# Fitting a nanobody to an acidic helical surface on a Bacillus protein

This site on the Group-specific protein from Bacillus posed a mixed chemical problem. Its helices and loops placed aspartates and glutamates beside an arginine and exposed hydrophobic side chains, so a binder had to cover nonpolar surface without stranding charges away from water. Binding effects were inferred from computed structures and their interface ratings, and nothing was measured.

Target sequence: MNTTQNMQKERIKEELIRFCKEGVYTDGFNAEFQEELIKNADKIADILISDECQVDMDNLKDEIEDAIRVYVLLR

Starting nanobody (VHH): QLQLVESGGGLVQAGGSLRLSCTASGSIYPTGWFRQGPGKEREFVAYIFRYSGGTYYADSVKGRFTISRDNAKNTLYLQMNSLKSEDTAVYYCAAGSRENLASPAVWGKGTRVTVSS

Backbone model:
Amino acid sequence: MNTTQNMQKERIKEELIRFCKEGVYTDGFNAEFQEELIKNADKIADILISDECQVDMDNLKDEIEDAIRVYVLLR
Amino acid sequence: QLQLVESGGGLVQAGGSLRLSCTASGSIYPTGWFRQGPGKEREFVAYIFRYSGGTYYADSVKGRFTISRDNAKNTLYLQMNSLKSEDTAVYYCAAGSRENLASPAVWGKGTRVTVSS
Repeated sequence: MNTTQNMQKERIKEELIRFCKEGVYTDGFNAEFQEELIKNADKIADILISDECQVDMDNLKDEIEDAIRVYVLLR
Repeated sequence: QLQLVESGGGLVQAGGSLRLSCTASGSIYPTGWFRQGPGKEREFVAYIFRYSGGTYYADSVKGRFTISRDNAKNTLYLQMNSLKSEDTAVYYCAAGSRENLASPAVWGKGTRVTVSS
């Protein structure tokens, strides 16, 4: 993973954690799922950074939502 | 209530091709394909990102399968090329709900693909 991808991955993880804490993905009523997403932020970000996924860094909220769906389907 | 319809399965010789379709209705949208071979657990095949159109594939199908969509028809496709006997399975499409990311995916009834050698 090159330096640009590492910087993108760290940005994605930061935004995922922020959105989780704001209730974006969990509606504020599923603390266990929120904790799971934060704990697994590295894995979720890896889905977005993969060679097969074209990340839209201007729309991270929606991109992360889809990465979460892939993560849930794979776990 | 289930509004997922898979089609396109059938019998095909090894090396052949098939195209699967999955049409969803209502508030759900199809986003991925899974399969279950005889005596095996259901396994992930392919996913397409709703907004970016990015794709994510299982290693076993990379380079042979292509996921695509037609948003106007709320339809998901799986183009399967260079089919092998190990691709024999019931193929399911999966839909996500806009309302609950924690919920299990909604599944169709499946369409059977048999690859003969």

Numbering runs sequentially along each chain rather than by an antibody scheme, and all substitutions were in the binder. Initially, binder F34, F44, Y47 and Y56 covered target I47, V70, L73 and L74, while binder residues 49 to 52 faced the acidic stretch from target D62 to D66. Each mutant was made from, and compared with, the best design so far, called the incumbent.

## F49L

Binder F49 lay against target L48, C53, D66 and A67. With leucine there, predicted binding was improved, and this mutant became the incumbent. L49 kept only D66, but the pose shifted, bringing binder F44 onto target L73 and binder R50 onto target D62 and D66. The smaller side chain may have let its neighbours settle closer.

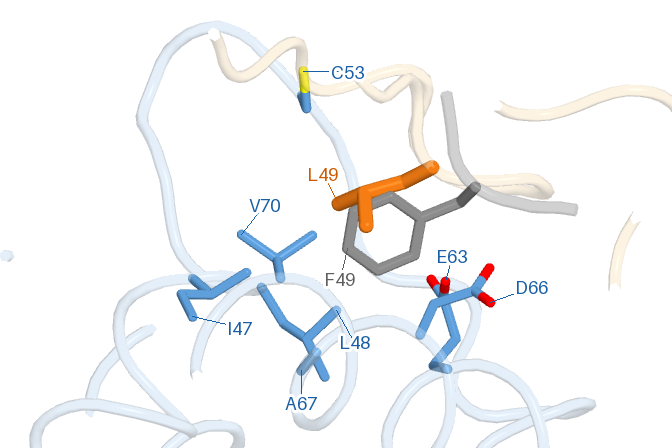
F49L, with the old side chain in gray, the new one in orange, and target residues including L48, C53 and D66 in blue. Here and below, any dashes link polar atoms that lie close in one sampled model; the discussion ignores those that don't recur across predictions.

## S52R, G53R and E99G

Binder S52 grazed target C53, Q54, V55 and E63, binder G53 grazed C53, and E99 had no lasting partner. The mutant scored far below the incumbent. R52 rested on target C53 and V55, R53 made no steady contact, and the G99 backbone hydrogen-bonded to target E65. Binder Y51 lost target D56. Neither arginine found a salt bridge, so they possibly added bulk without compensation.

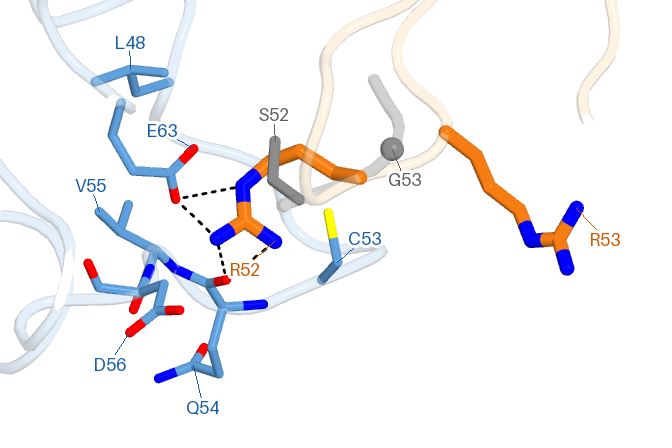
S52R and G53R beside target C53, Q54, V55 and E63.

## Y47K, S52L and Y56M

Binder Y47 hydrogen-bonded to target D66 and covered R69, V70 and L73. Binder Y56 bonded to the target I47 backbone and covered I47, V70 and L74, while S52 was peripheral. This mutant came out far behind, with no reliable binding pose. Removing both aromatic rings from the hydrophobic patch was a plausible cause.

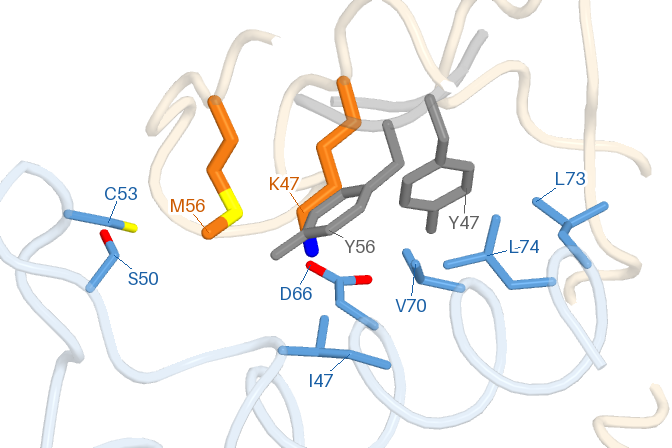
Y47K and Y56M with target I47, D66, V70, L73 and L74.

## Y47N, G53L and E99D

Binder Y47 spanned target D66, R69, V70 and L73, whereas G53 and E99 made little or no contact. Predicted binding was reduced. N47 reached only target L73, L53 found no partner, and D99 sat near the like-charged target D27. Binder R50 also lost its salt bridge to target E65. Lost aromatic coverage and charge repulsion could both have contributed.

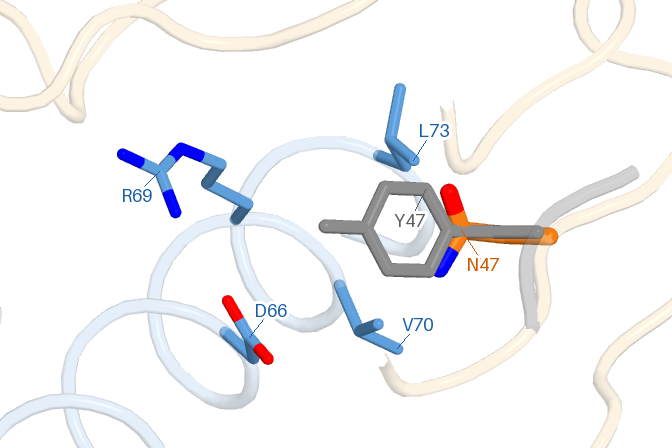
Y47N facing target D66, R69, V70 and L73.

## L49P, Y51K and L101I

Binder L49 touched target D66, and L101 brushed target V72. Binder Y51 lay across target D56, N59, D62 and E63, hydrogen-bonding to D62. The substitutions were predicted to diminish binding greatly, and the nanobody could not be placed with confidence. Proline may have distorted the backbone before binder R50, though its effect was not isolated.

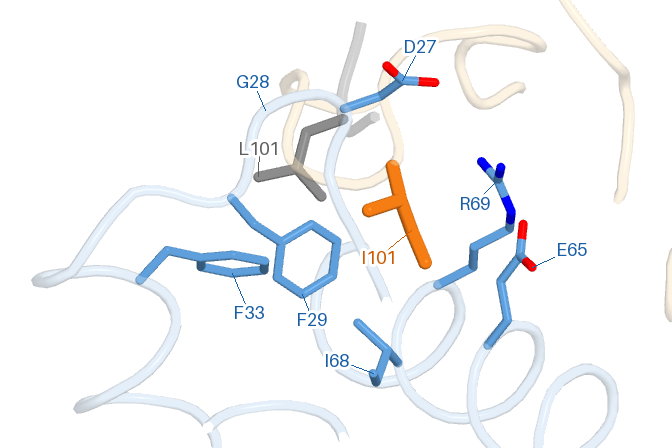
L101I among target F29, F33, E65, I68 and R69.

## R50S

Binder R50 formed salt bridges with target E65 and D66 and bonded to the D62 backbone, despite lying near the positive target R69. Serine scored below it. S50 hydrogen-bonded to D66 through both side chain and backbone, but the salt bridges were gone. Arginine's reach and charge apparently outweighed the nearby repulsion.

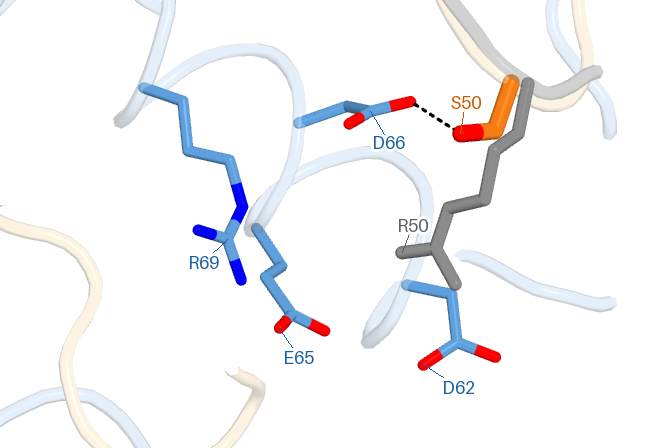
R50S opposite target D62, E65, D66 and R69.

## Y51R, A102V and S103T

Binder Y51 hydrogen-bonded to target D62 and lay on D56, N59 and E63, while A102 and S103 had no steady contacts. The mutant came out ahead, and all three substitutions were carried forward.

R51 kept that packing, formed a salt bridge with D62 and hydrogen-bonded to N59. V102 reached target F33, and T103 skimmed target D27. Binder R98 also met target K61, and binder E99 paired backbones with D27. Better charge matching and added hydrophobic contact were both credible contributors.

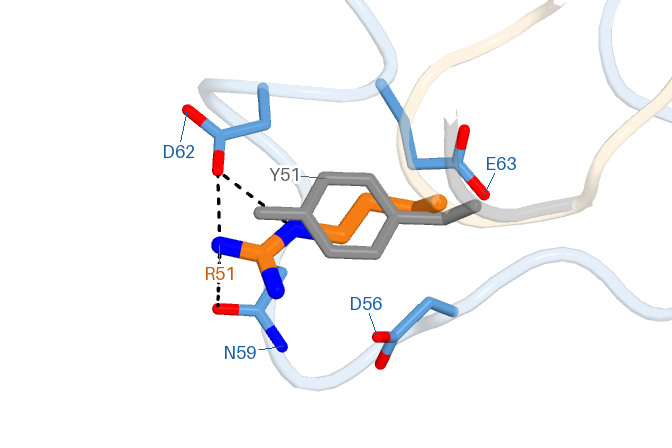
Y51R with target D56, N59, D62 and E63.

## L49K and E99Q

Binder L49 rested on target D66, and E99 shared a backbone hydrogen bond with target D27. Predicted binding was reduced. K49 touched target L48 and D66 without forming a salt bridge, while Q99 kept the backbone bond and added one to target T26. New hydrogen bonds from binder S52 and T103 seemingly failed to offset the cost of partly burying lysine.

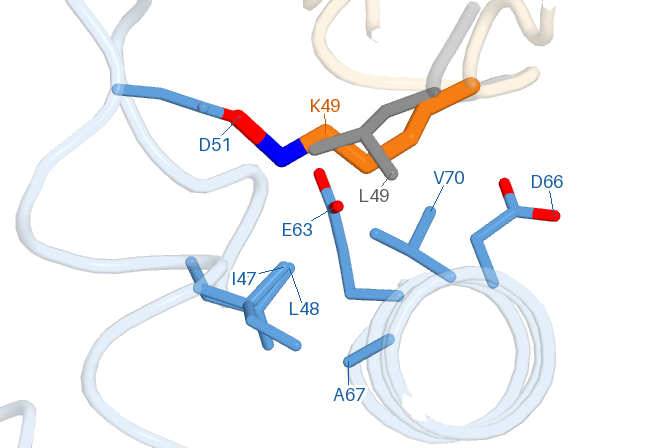
L49K near target L48, E63, D66 and A67.

## L49Y, R51G and N100S

Binder L49 contacted target D66, R51 paired with target D62, and N100 lightly touched target D27 and R69. The mutant scored far below the incumbent and gave no dependable pose. A ring at 49 might have crowded the helix while glycine removed the packing at 51, but neither idea could be checked against contacts.

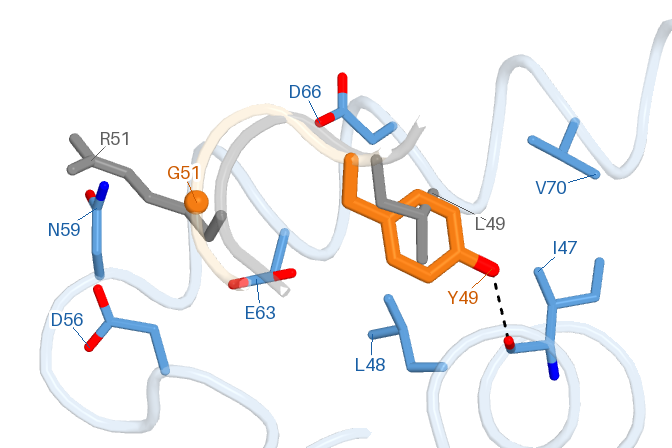
L49Y and R51G with target L48, D56, N59, E63 and D66.

## L49K

Binder L49, which lay on target D66, was now changed to lysine alone. The mutant came out behind in the prediction. K49 again touched target L48 and D66 without an ion pair, and binder R51 lost target D56. Lysine was thus unfavourable without E99Q, suggesting that nearness to an acid was not enough to accommodate a charge here.

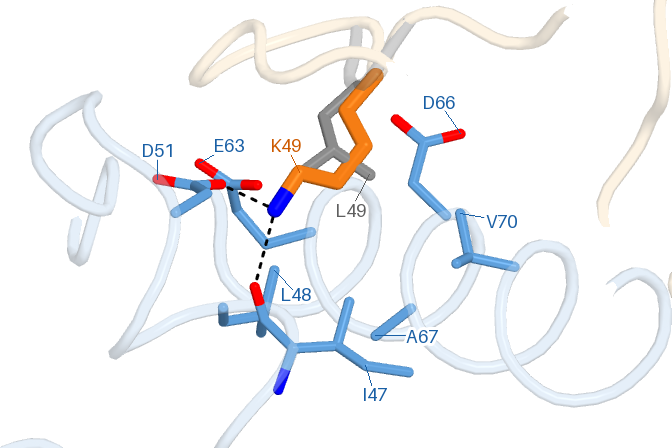
L49K amid target I47, L48, D66 and V70.

## R51Y, G54V and R98S

Binder R51 formed a salt bridge with target D62, and G54 skimmed target C53. Binder R98 paired with target D62 and E65, close to the positive K61. The combination was predicted to diminish binding. Y51 kept the packing with a hydrogen bond to D62, V54 rested on C53, and S98 made only glancing contacts. Removing both arginines probably weakened the match to the acidic helix.

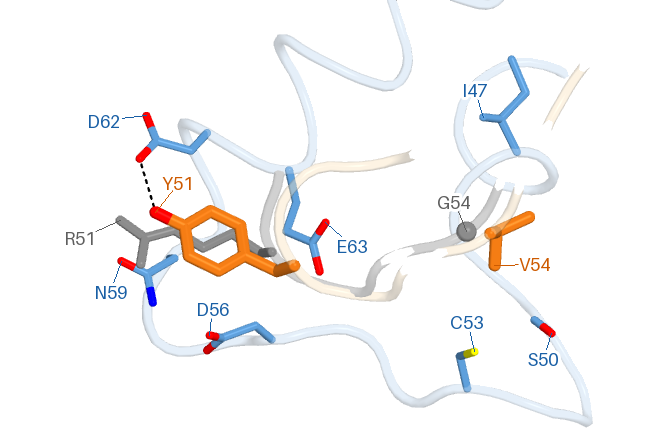
R51Y and G54V beside target C53, D56, N59 and D62.

## S97Y

Binder S97 hydrogen-bonded to target R69 through its backbone. With tyrosine, predicted binding was essentially unchanged, and the incumbent stayed. Y97 lay against R69 in place of that bond, while binder R98 lost its salt bridge to target E65 and its contact with K61. Gains and losses may have cancelled.

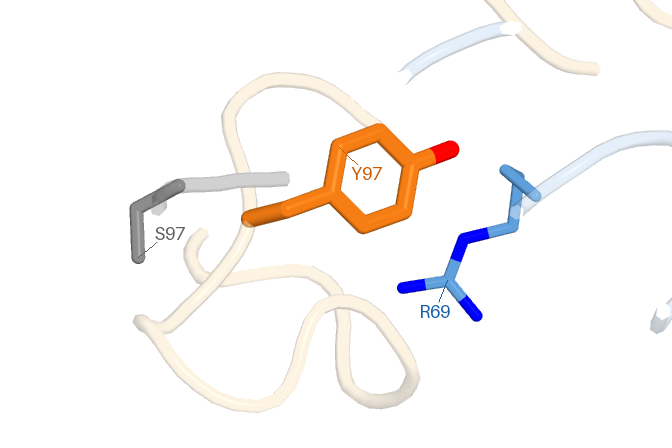
S97Y next to target R69.

## G96Y and V102I

Binder G96 scarcely reached target R69, and V102 sat on target F33. The pair was predicted to boost binding greatly, and the mutant became the incumbent. Y96 packed against R69, while I102 kept F33 and added packing and a backbone hydrogen bond with target D27. Binder R50 also bonded to the target D62 backbone. The larger side chains likely filled spare room, though their separate shares were unknown.

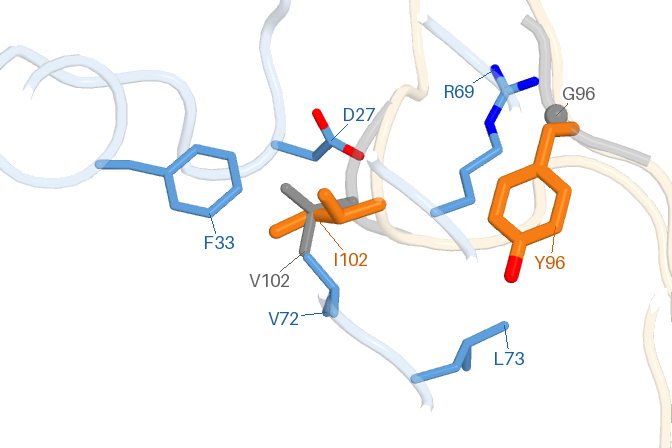
G96Y and V102I with target D27, F33 and R69.

## R51N, S52T and Y56M

Binder R51 paired with target D62, S52 grazed the target loop around V55, and Y56 covered target I47, V70 and L74. The mutant scored below the incumbent. N51 hardly reached the former partners of arginine, and M56 lost both L74 and the bond to the I47 backbone. T52 settled on V55, apparently too little to repay the thinner coverage.

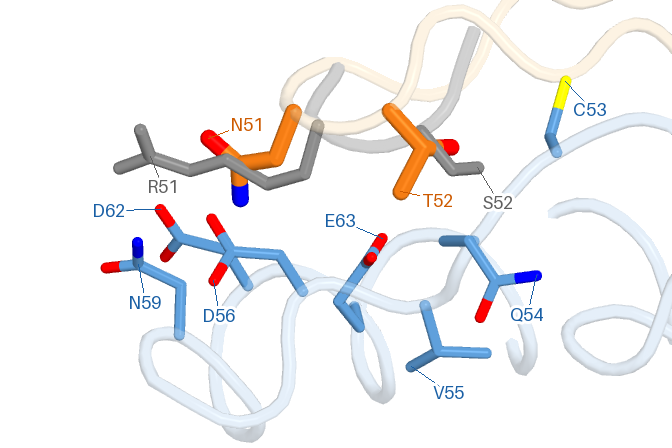
R51N and S52T near target V55, D56, N59 and D62.

## S52Y, Y96Q and N100M

Binder Y96 lay on target R69, while S52 and N100 only brushed the target. Predicted binding was sharply reduced. Y52 reached target D56, Q96 still touched R69, and M100 stayed marginal. Elsewhere, binder F44 lost target L74 and binder I102 lost its packing on target D27. Bulk at 52 or loss of the ring at 96 may have disturbed the fit, but the contacts did not fully explain so large a drop.

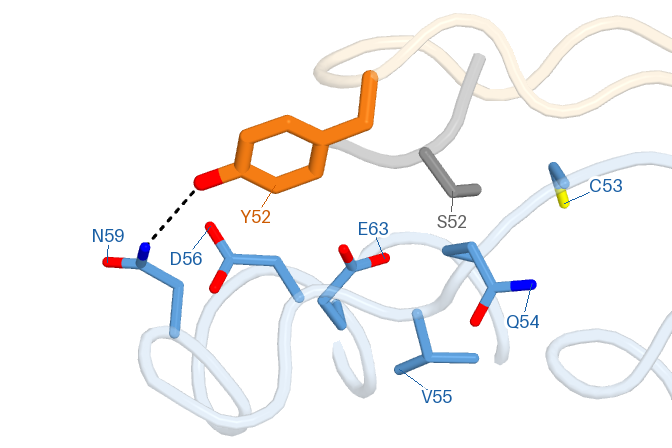
S52Y alongside target C53, V55, D56 and E63.

## R51M, Y56F and S97N

Binder R51 formed a salt bridge with target D62, Y56 bonded to the target I47 backbone, and the S97 backbone bonded to target R69. The mutant scored about level with the incumbent, which was retained. M51 and F56 preserved the packing without those polar links, and N97 kept the backbone bond. Barring compensation among the substitutions, reach at 51 and the ring at 56 seemed to matter more than charge or hydroxyl.

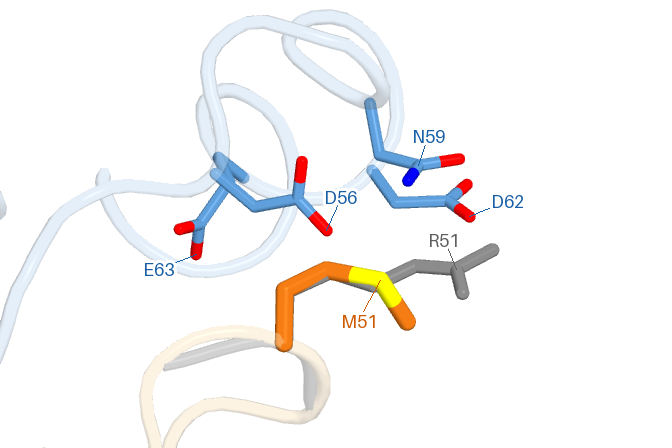
R51M against target D56, N59, D62 and E63.

## The resulting design and what the predictions favored

The best design was the G96Y and V102I mutant, which differed from the start by F49L, Y51R, G96Y, A102I and S103T. It scored far above the start, with a confidently predicted interface.

Final sequence: QLQLVESGGGLVQAGGSLRLSCTASGSIYPTGWFRQGPGKEREFVAYILRRSGGTYYADSVKGRFTISRDNAKNTLYLQMNSLKSEDTAVYYCAAYSRENLITPAVWGKGTRVTVSS

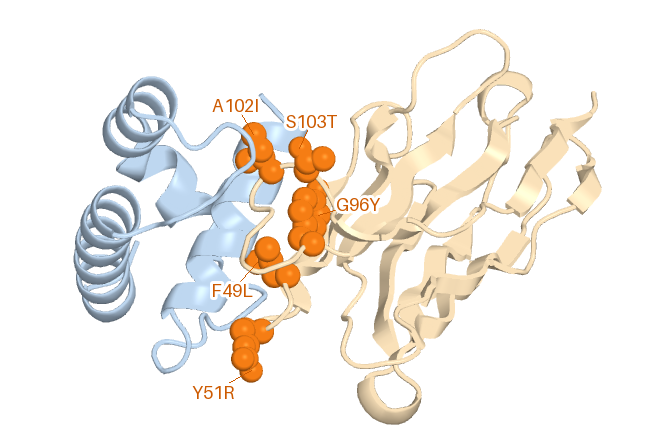
The whole final complex, with the target in pale blue, the binder in pale orange and the side chains that differ from the start as orange spheres.

The predictions favored aromatic cover over target I47, V70, L73 and L74, supplied by binder Y47 and Y56 together with the unvaried F34 and F44. Along the target's acidic helix, they favored arginine at binder 50, a long side chain such as arginine or methionine at 51, and possibly arginine at 98. Leucine suited binder 49 better than phenylalanine or lysine. Tyrosine at binder 96 against target R69 and isoleucine at binder 102 against target D27 and F33 were strongly favored as a pair.

The clearest changes to avoid were lysine at binder 49 and serine at 50. On evidence from combined substitutions only, the predictions also disfavored bulky residues at binder 52 and 53, short ones at 51, proline or tyrosine at 49, and loss of the rings at 47, 56 or 96.